# An antibody Fv against ester cyclase, mutation by mutation

A glutamate on a helix marks this site on an ester cyclase from the Terrabacteria group, and both chains of the starting antibody fragment converge on it. Every structure and binding outcome here is predicted by computation, and none is measured.

Target sequence: MSTDDNKRVVSEFVRRCQDQHDLGFADEVFHPRFVNHYRPEGRVIPSGERPASGFQAFYGQLLRAFPDARMEIDEQIAEGDLVSTRKTLRGTHRGELWGLAPTGNTVEFEFIDIFRVADGMLIEHWTSMDLGALKSQLQTPRP

Starting design: VH: QVQLQESGPGLVKPSETLSLTCTVSGFIDESSRFHWVRQAPGKGLEWLGVIFEFGNTDYNTPFTSRLTISVDTSKNQFSLKLSSVTAADTAVYYCARGRSGVIQHWGQGTLVTVSS VL: EIVLTQSPDFQSVTPKEKVTITCRASQSVFRFLHWYQQKPDQSPKLLIKHAKTLESGIPSRFSGSGSGTDFTLTINSLEAEDAATYYCQQSFGSSWTFGQGTKLEIK

Predicted starting complex, target first:
């Protein structure tokens, strides 16, 4: 597949799942052997048989915390079977997140991730999230 | 077993709003997507739009200014409103439910005629 | 918008024949291409999902092939009840689209 095709798969995942909140699309686009390398030490990731269940649980938690969430792709590059995406989640903190009661604060939360694409499906994932900025925004009193 | 039933007026005047309701019976989960598809007499299938789990919608491009799809989860109903109708909107309207990118369950369809 | 173009628009067919219907997409839809059958005065019925997977309850004489932009529905030994209109549908883009349809009639 071309690098343009690989970008289309990743951008459609972001648009459908993360921007339009159609989490069921992940079950169509995650490869049966999908591996997510994001497994923070000490955090329990829910076990599921379906390749997309971990993403759906994690992002579902974000959607409950930020029900108005939007995800915007800022930059995307591809080489070989890898696609790197810089993207920003924007929303309002209206639900519990990681033990923090809703603050009403607006947030701007950046992700940089890499997907490997195989056979038109997402097969591997790495991510770096600006958790420091997110935590700071949620702890800052509103002006 | 999922079953879908369309209801609403079979006759609508030009320039008015076409309004249909789909009643869904059977199991509905967070992965369900609810669609409206129409078919003009003697013509092919035309996808109108979908409503997702969290209430977001996607509409087929020609209909974005006239179409509203909404859901009432307390009644297991979703609805279609198509404003400013013309004779070109005469069709059989299907409501449907799908998962995993396919439309698996279809209503029986209801003919809506746009005529003076 | 992703346009699906089916071929042929219409075909007169004889029972027991092998019939093929094609669907071409204007850009790659990968494997997100599905096939439906619609008999006269009936709702559409899902036959094939994700290009190749037969839906439960569909006879094994139906099969699908292809990926990317070029797809084929095959009826290996046509039966009289297979006289119907067949549609392909893509689910990759934000606006789902159907092909224009292929009508099969028995000679």

Numbering runs sequentially along each chain, not by an antibody scheme. The glutamate is the target's E28. The heavy chain also covers the target loop around Q20, H21 and D22, while the light chain lies along the helix bearing R8, V9 and E12. Each round alters the template, meaning the best design so far, and is compared with it.

Round 1. Heavy-chain R33→H replaces a CDR-H1 arginine that forms a salt bridge with target D22. This variant is predicted to bind about as well as the template, which stays. Histidine still rests against D22 without the bridge, and heavy-chain S100 gains a hydrogen bond to that aspartate, which may compensate.

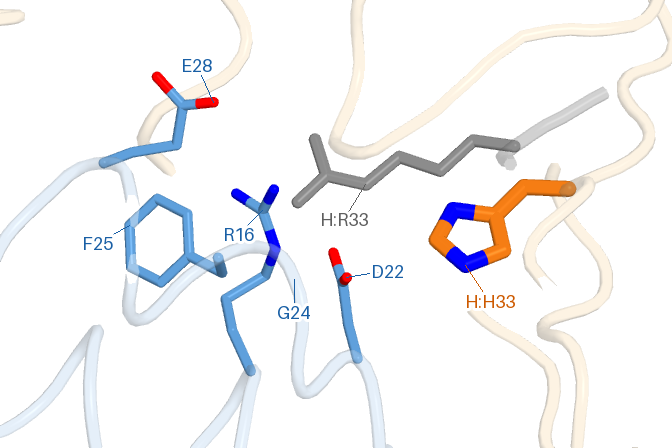
Heavy-chain R33→H, with the old side chain gray, the new one orange, and target residues including R16, D22 and F25 blue. Only one of the repeated predictions is pictured each time, with dashes for its possible hydrogen bonds; the text follows the consensus of the predictions, so the two can differ.

Round 2. Heavy-chain G101→H adds a ring in CDR-H3, where the glycine backbone hydrogen-bonds to target E28. The predicted outcome is a large loss, and glycine stays. The complex cannot be modelled reliably, so the new contacts are unknown. Histidine may be too bulky where the loop runs so close to the target.

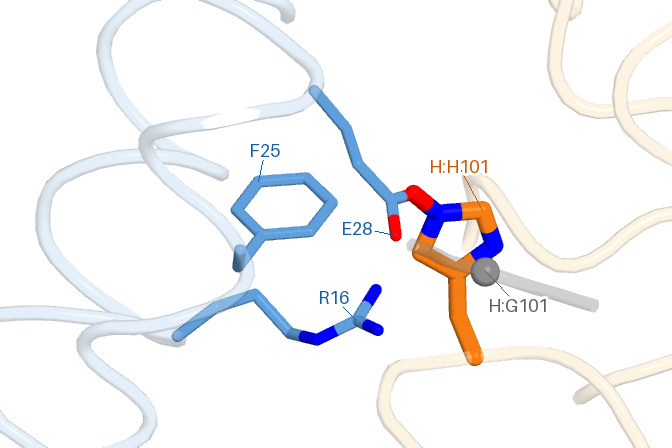
Heavy-chain G101→H beside target R16, F25 and E28.

Round 3. Heavy-chain F52→T / light-chain F30→D / light-chain H50→A changes three loops together. In the template, F52 leans on target D22, F30 covers target M1, D5 and V9, and H50 grazes target E28. Predicted binding is greatly diminished, and all three are discarded. No dependable arrangement emerges. Losing so much aromatic surface could be responsible, but this round cannot single out a mutation.

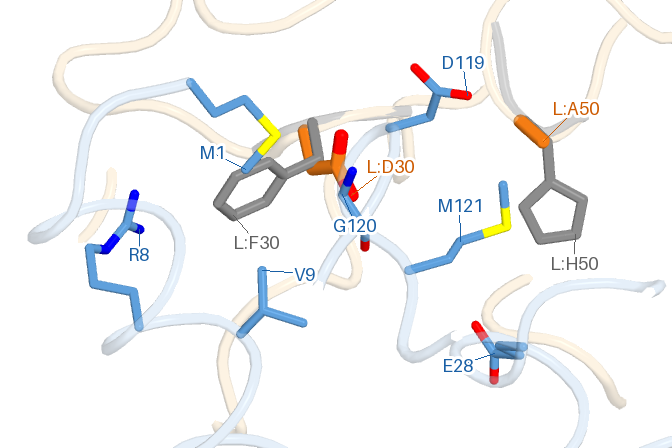
Light-chain F30→D / H50→A, laid onto the earlier design's pose, near target M1, R8, V9 and E28.

Round 4. Heavy-chain F52→K puts lysine in place of the CDR-H2 ring lying against target D22. The variant is predicted to bind far worse and is dropped. Its placement is too uncertain to read contacts from. Lysine looks like a natural partner for aspartate, but heavy-chain R33 already pairs with D22 and target R16 is nearby, so more positive charge may be unwelcome.

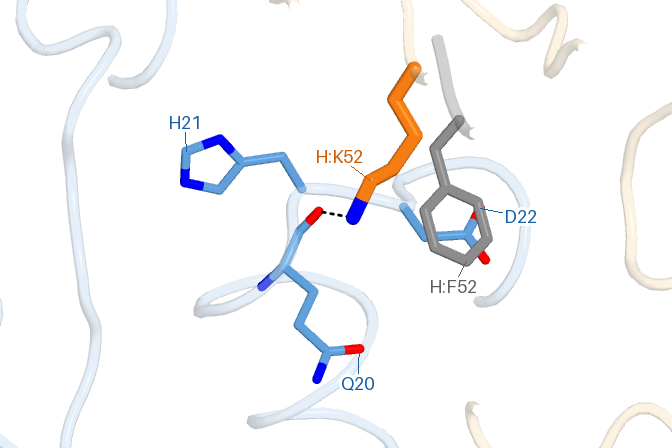
Heavy-chain F52→K beside target Q20, H21 and D22.

Round 5. Light-chain F30→V shrinks the CDR-L1 side chain that spans target M1, D5 and V9. Against the template, the computed result is a large loss, so phenylalanine remains. The antibody finds no trustworthy position. Valine is hydrophobic too, but its short, branched side chain probably cannot cover the same stretch of target.

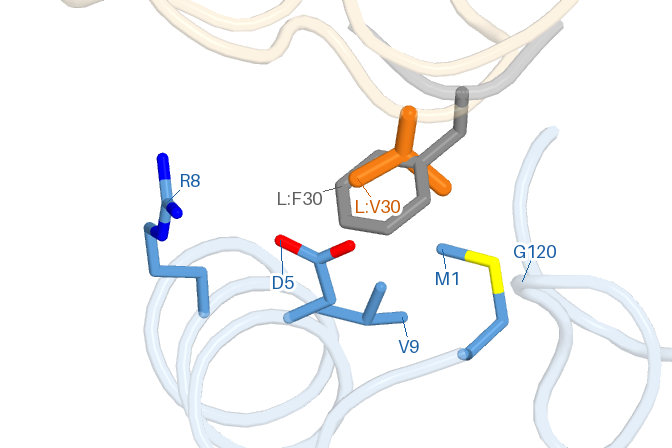
Light-chain F30→V beside target M1, D5, R8 and V9.

Round 6. Heavy-chain F54→S removes a CDR-H2 ring that touches target H21, L23 and L63. Predicted binding is greatly enhanced, and this variant becomes the template. Serine hydrogen-bonds to the backbone of target Q20, and heavy-chain F52 now reaches target R16. The light-chain G93 backbone gains a bond to target E12, while that of light-chain S91 loses its bond to R16. A small polar residue seems to suit this loop edge, perhaps letting the whole antibody settle differently.

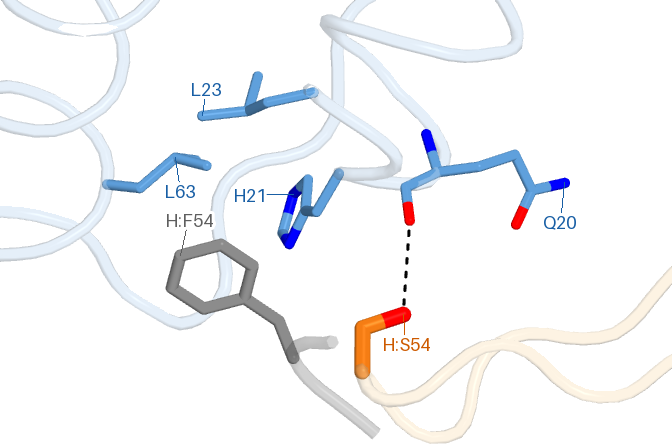
Heavy-chain F54→S beside target Q20, H21, L23 and L63.

Round 7. Heavy-chain F52→R replaces a ring that now sits among target R16, Q20 and D22. The variant is expected to bind far worse, and the template stands. There is no reliable complex to inspect, but arginine echoes lysine, strengthening the inference that a long cation is a poor fit near R16.

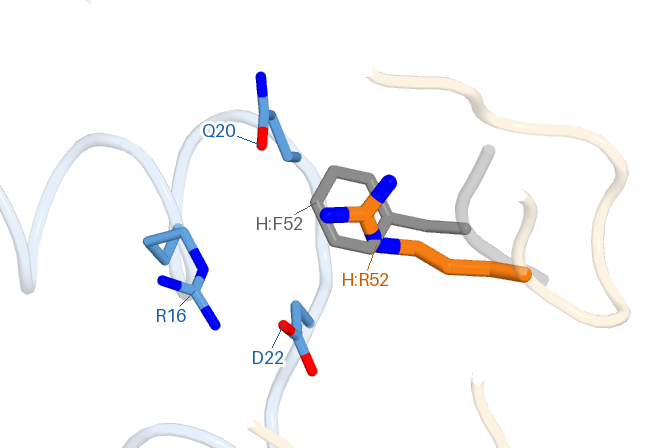
Heavy-chain F52→R beside target R16, Q20 and D22.

Round 8. Heavy-chain G101→S adds a side chain where only the backbone bonds to target E28. The predicted outcome is a gain, and the mutation joins the template. Serine keeps the backbone bond and adds hydrogen bonds from its hydroxyl to target E28 and R16. A hydroxyl can both donate and accept, and serine is presumably small enough to fit where histidine is not.

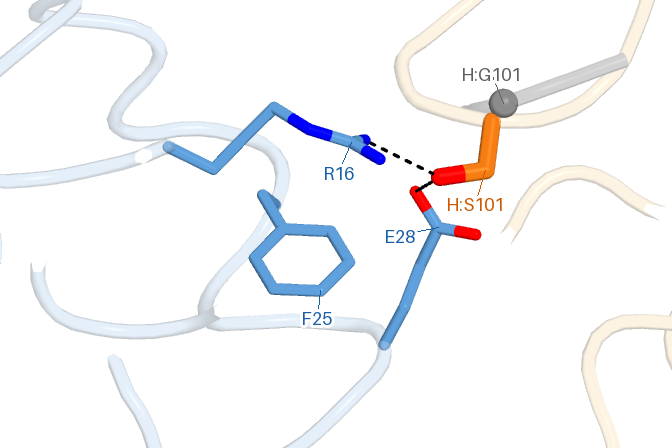
Heavy-chain G101→S beside target R16, F25 and E28.

Round 9. Light-chain S91→Q lengthens a CDR-L3 residue that only brushes target R16. Modelled binding is diminished, so serine stays. Glutamine makes just glancing contact with target R16 and F25, while heavy-chain S101 loses its bond to R16 and light-chain R31 leaves target M121. The longer side chain appears to disturb other contacts while offering little itself.

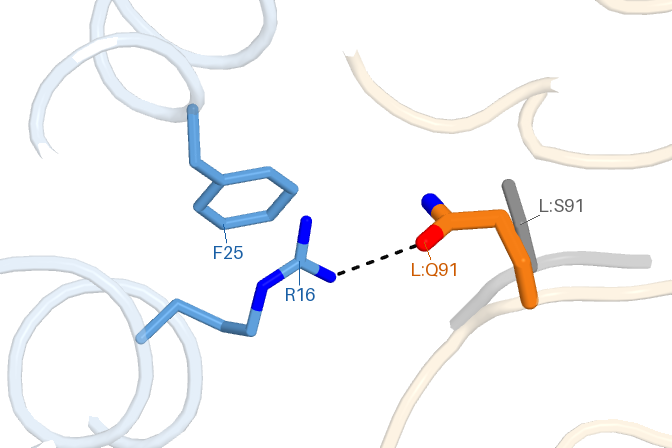
Light-chain S91→Q beside target R16 and F25.

Round 10. Light-chain R31→K exchanges cations at a CDR-L1 position that bonds to the backbone of target D119 and lies against target M121. The variant is predicted to bind about the same and is not adopted. Lysine instead rests on target E28 and bonds to its backbone. Heavy-chain S100 trades contact with E28 for bonds to target R16 and F25, and heavy-chain S101 loses its bond to R16. These shifts apparently cancel.

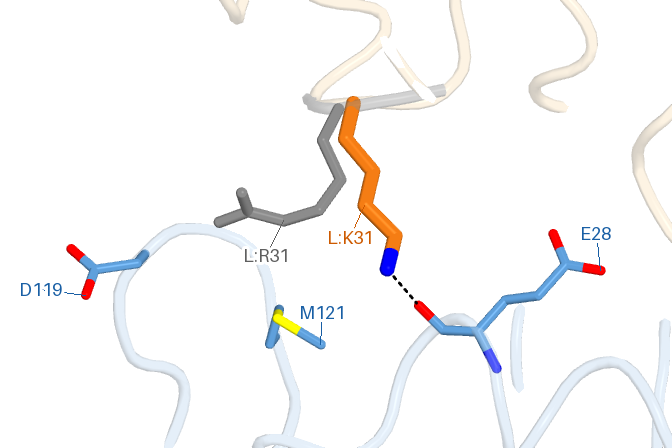
Light-chain R31→K beside target E28, D119 and M121.

Round 11. Heavy-chain N56→K replaces a CDR-H2 asparagine that hydrogen-bonds to both the side chain and backbone of target Q20. The computed outcome is a wash, and asparagine stays. Lysine bonds to the backbone of target D19 but approaches the like charge of target R70. Heavy-chain S54 loses its bond to Q20, which may be offset by new bonds from heavy-chain S100 to target R16, D22 and F25.

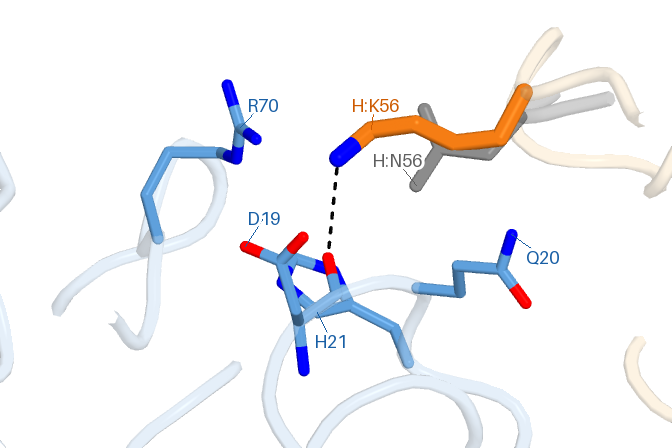
Heavy-chain N56→K beside target D19, Q20 and R70.

Round 12. Heavy-chain S54→N alters the serine that bonds to the target's Q20 backbone and touches H21. Predicted binding is preserved, and the template is unchanged. Asparagine keeps the bond but not the H21 contact. With round 6, this suggests that either compact polar residue suits the position better than phenylalanine.

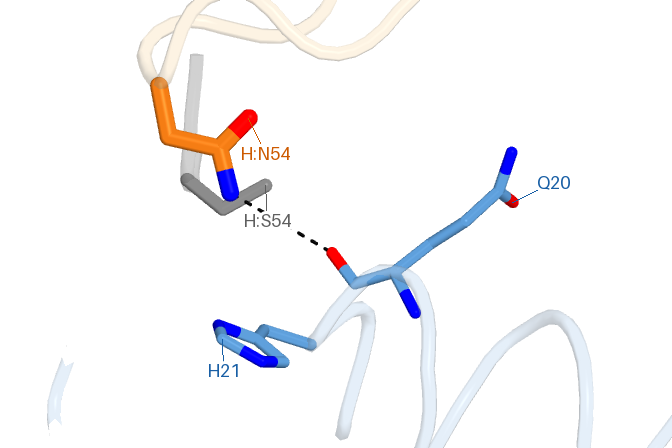
Heavy-chain S54→N beside target Q20 and H21.

Round 13. Heavy-chain R33→T / heavy-chain F52→Q / light-chain R31→K replaces, respectively, the salt bridge to target D22, the ring against target R16, Q20 and D22, and the arginine at target D119 and M121. The variant is predicted to bind better, and all three enter the template. T33 has no consistent target contact, Q52 bonds to the target's Q20 backbone, and K31 engages target E28. Heavy-chain S31 gains bonds to D22 and the target's G24 backbone, while heavy-chain S54 and S101 lose their bonds to Q20 and R16, respectively. The lysine alone is neutral in round 10, so the gain probably needs one or both heavy-chain mutations, though neither is isolated.

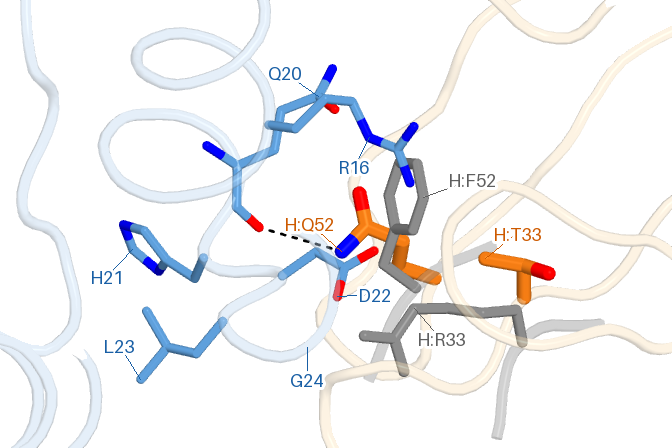
Heavy-chain F52→Q / R33→T beside target R16, Q20, D22 and G24.

Round 14. Heavy-chain E30→G / F34→W / Q52→Y alters a glutamate that skims target H21, D22 and L23, a phenylalanine with no regular target contact, and the glutamine bonded to target Q20. The predicted outcome is a wash, and none is kept. G30 and W34 make no lasting contact, while Y52 lies against target R16, Q20 and D22 and hydrogen-bonds to R16. Heavy-chain S54 regains its Q20 bond as heavy-chain S31 loses its bonds, suggesting a different but comparable way to hold the loop.

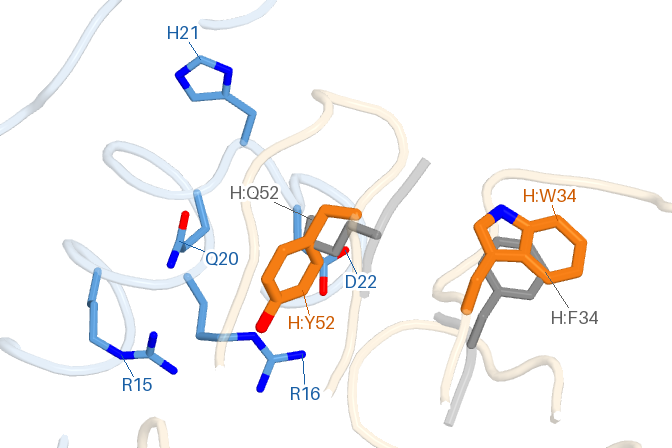
Heavy-chain Q52→Y / F34→W beside target R16, Q20 and D22.

Round 15. Heavy-chain S31→G removes the hydroxyl that bonds to the target's D22 and G24 backbone. Computed binding is preserved, and the template keeps serine. Glycine hardly reaches D22, and heavy-chain Q52 shifts its bond from the backbone of target Q20 to the side chain. The contacts do not explain why the lost bonds cost so little.

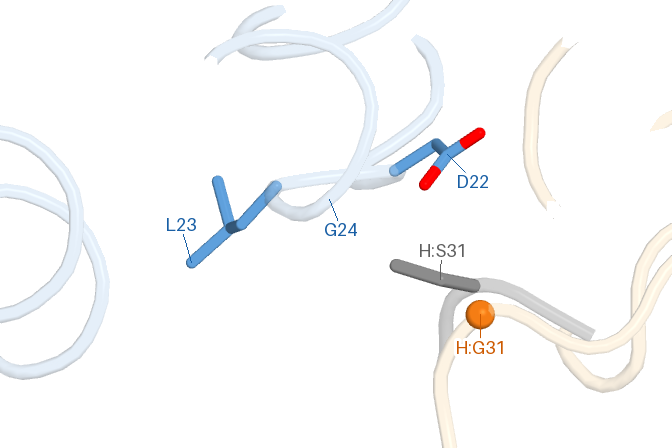
Heavy-chain S31→G beside target D22, L23 and G24.

The best design overall comes from round 13 and carries heavy-chain R33→T / F52→Q / F54→S / G101→S with light-chain R31→K. It is predicted to bind far better than the start, and its interface is modelled with confidence.

Final design: VH: QVQLQESGPGLVKPSETLSLTCTVSGFIDESSTFHWVRQAPGKGLEWLGVIQESGNTDYNTPFTSRLTISVDTSKNQFSLKLSSVTAADTAVYYCARGRSSVIQHWGQGTLVTVSS VL: EIVLTQSPDFQSVTPKEKVTITCRASQSVFKFLHWYQQKPDQSPKLLIKHAKTLESGIPSRFSGSGSGTDFTLTINSLEAEDAATYYCQQSFGSSWTFGQGTKLEIK

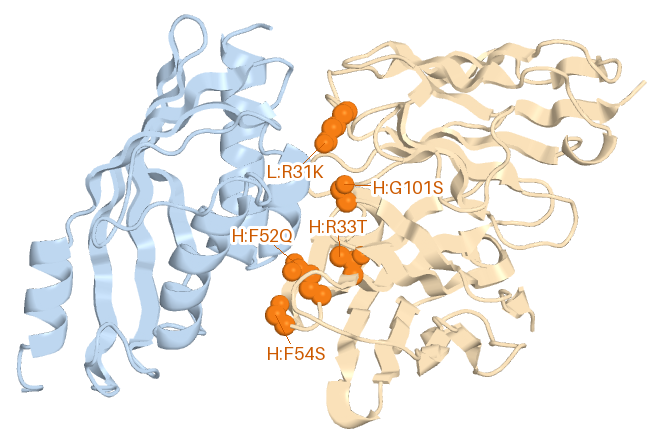
The whole final complex, with the target pale blue, the binder pale orange, and side chains that differ from the start as orange spheres.

At the target's Q20 to D22 loop, the predictions favor uncharged hydrogen-bonding partners. Heavy-chain 54 does best with serine or asparagine. Heavy-chain 52 accommodates phenylalanine or, alongside other mutations, glutamine or tyrosine, and the salt bridge from heavy-chain 33 appears dispensable. At target E28, a serine at heavy-chain 101 is favored, bonding through both backbone and hydroxyl.

Along the target's first helix, the predictions favor a broad aromatic side chain at light-chain 30. Light-chain F92 against target R8, V9 and E12 and the salt bridge from heavy-chain D58 to target R15 also feature in the modelled interface, though neither is tested. The choices to avoid are lysine or arginine at heavy-chain 52, phenylalanine at heavy-chain 54, histidine at heavy-chain 101, glutamine for the small serine at light-chain 91, and a short side chain at light-chain 30.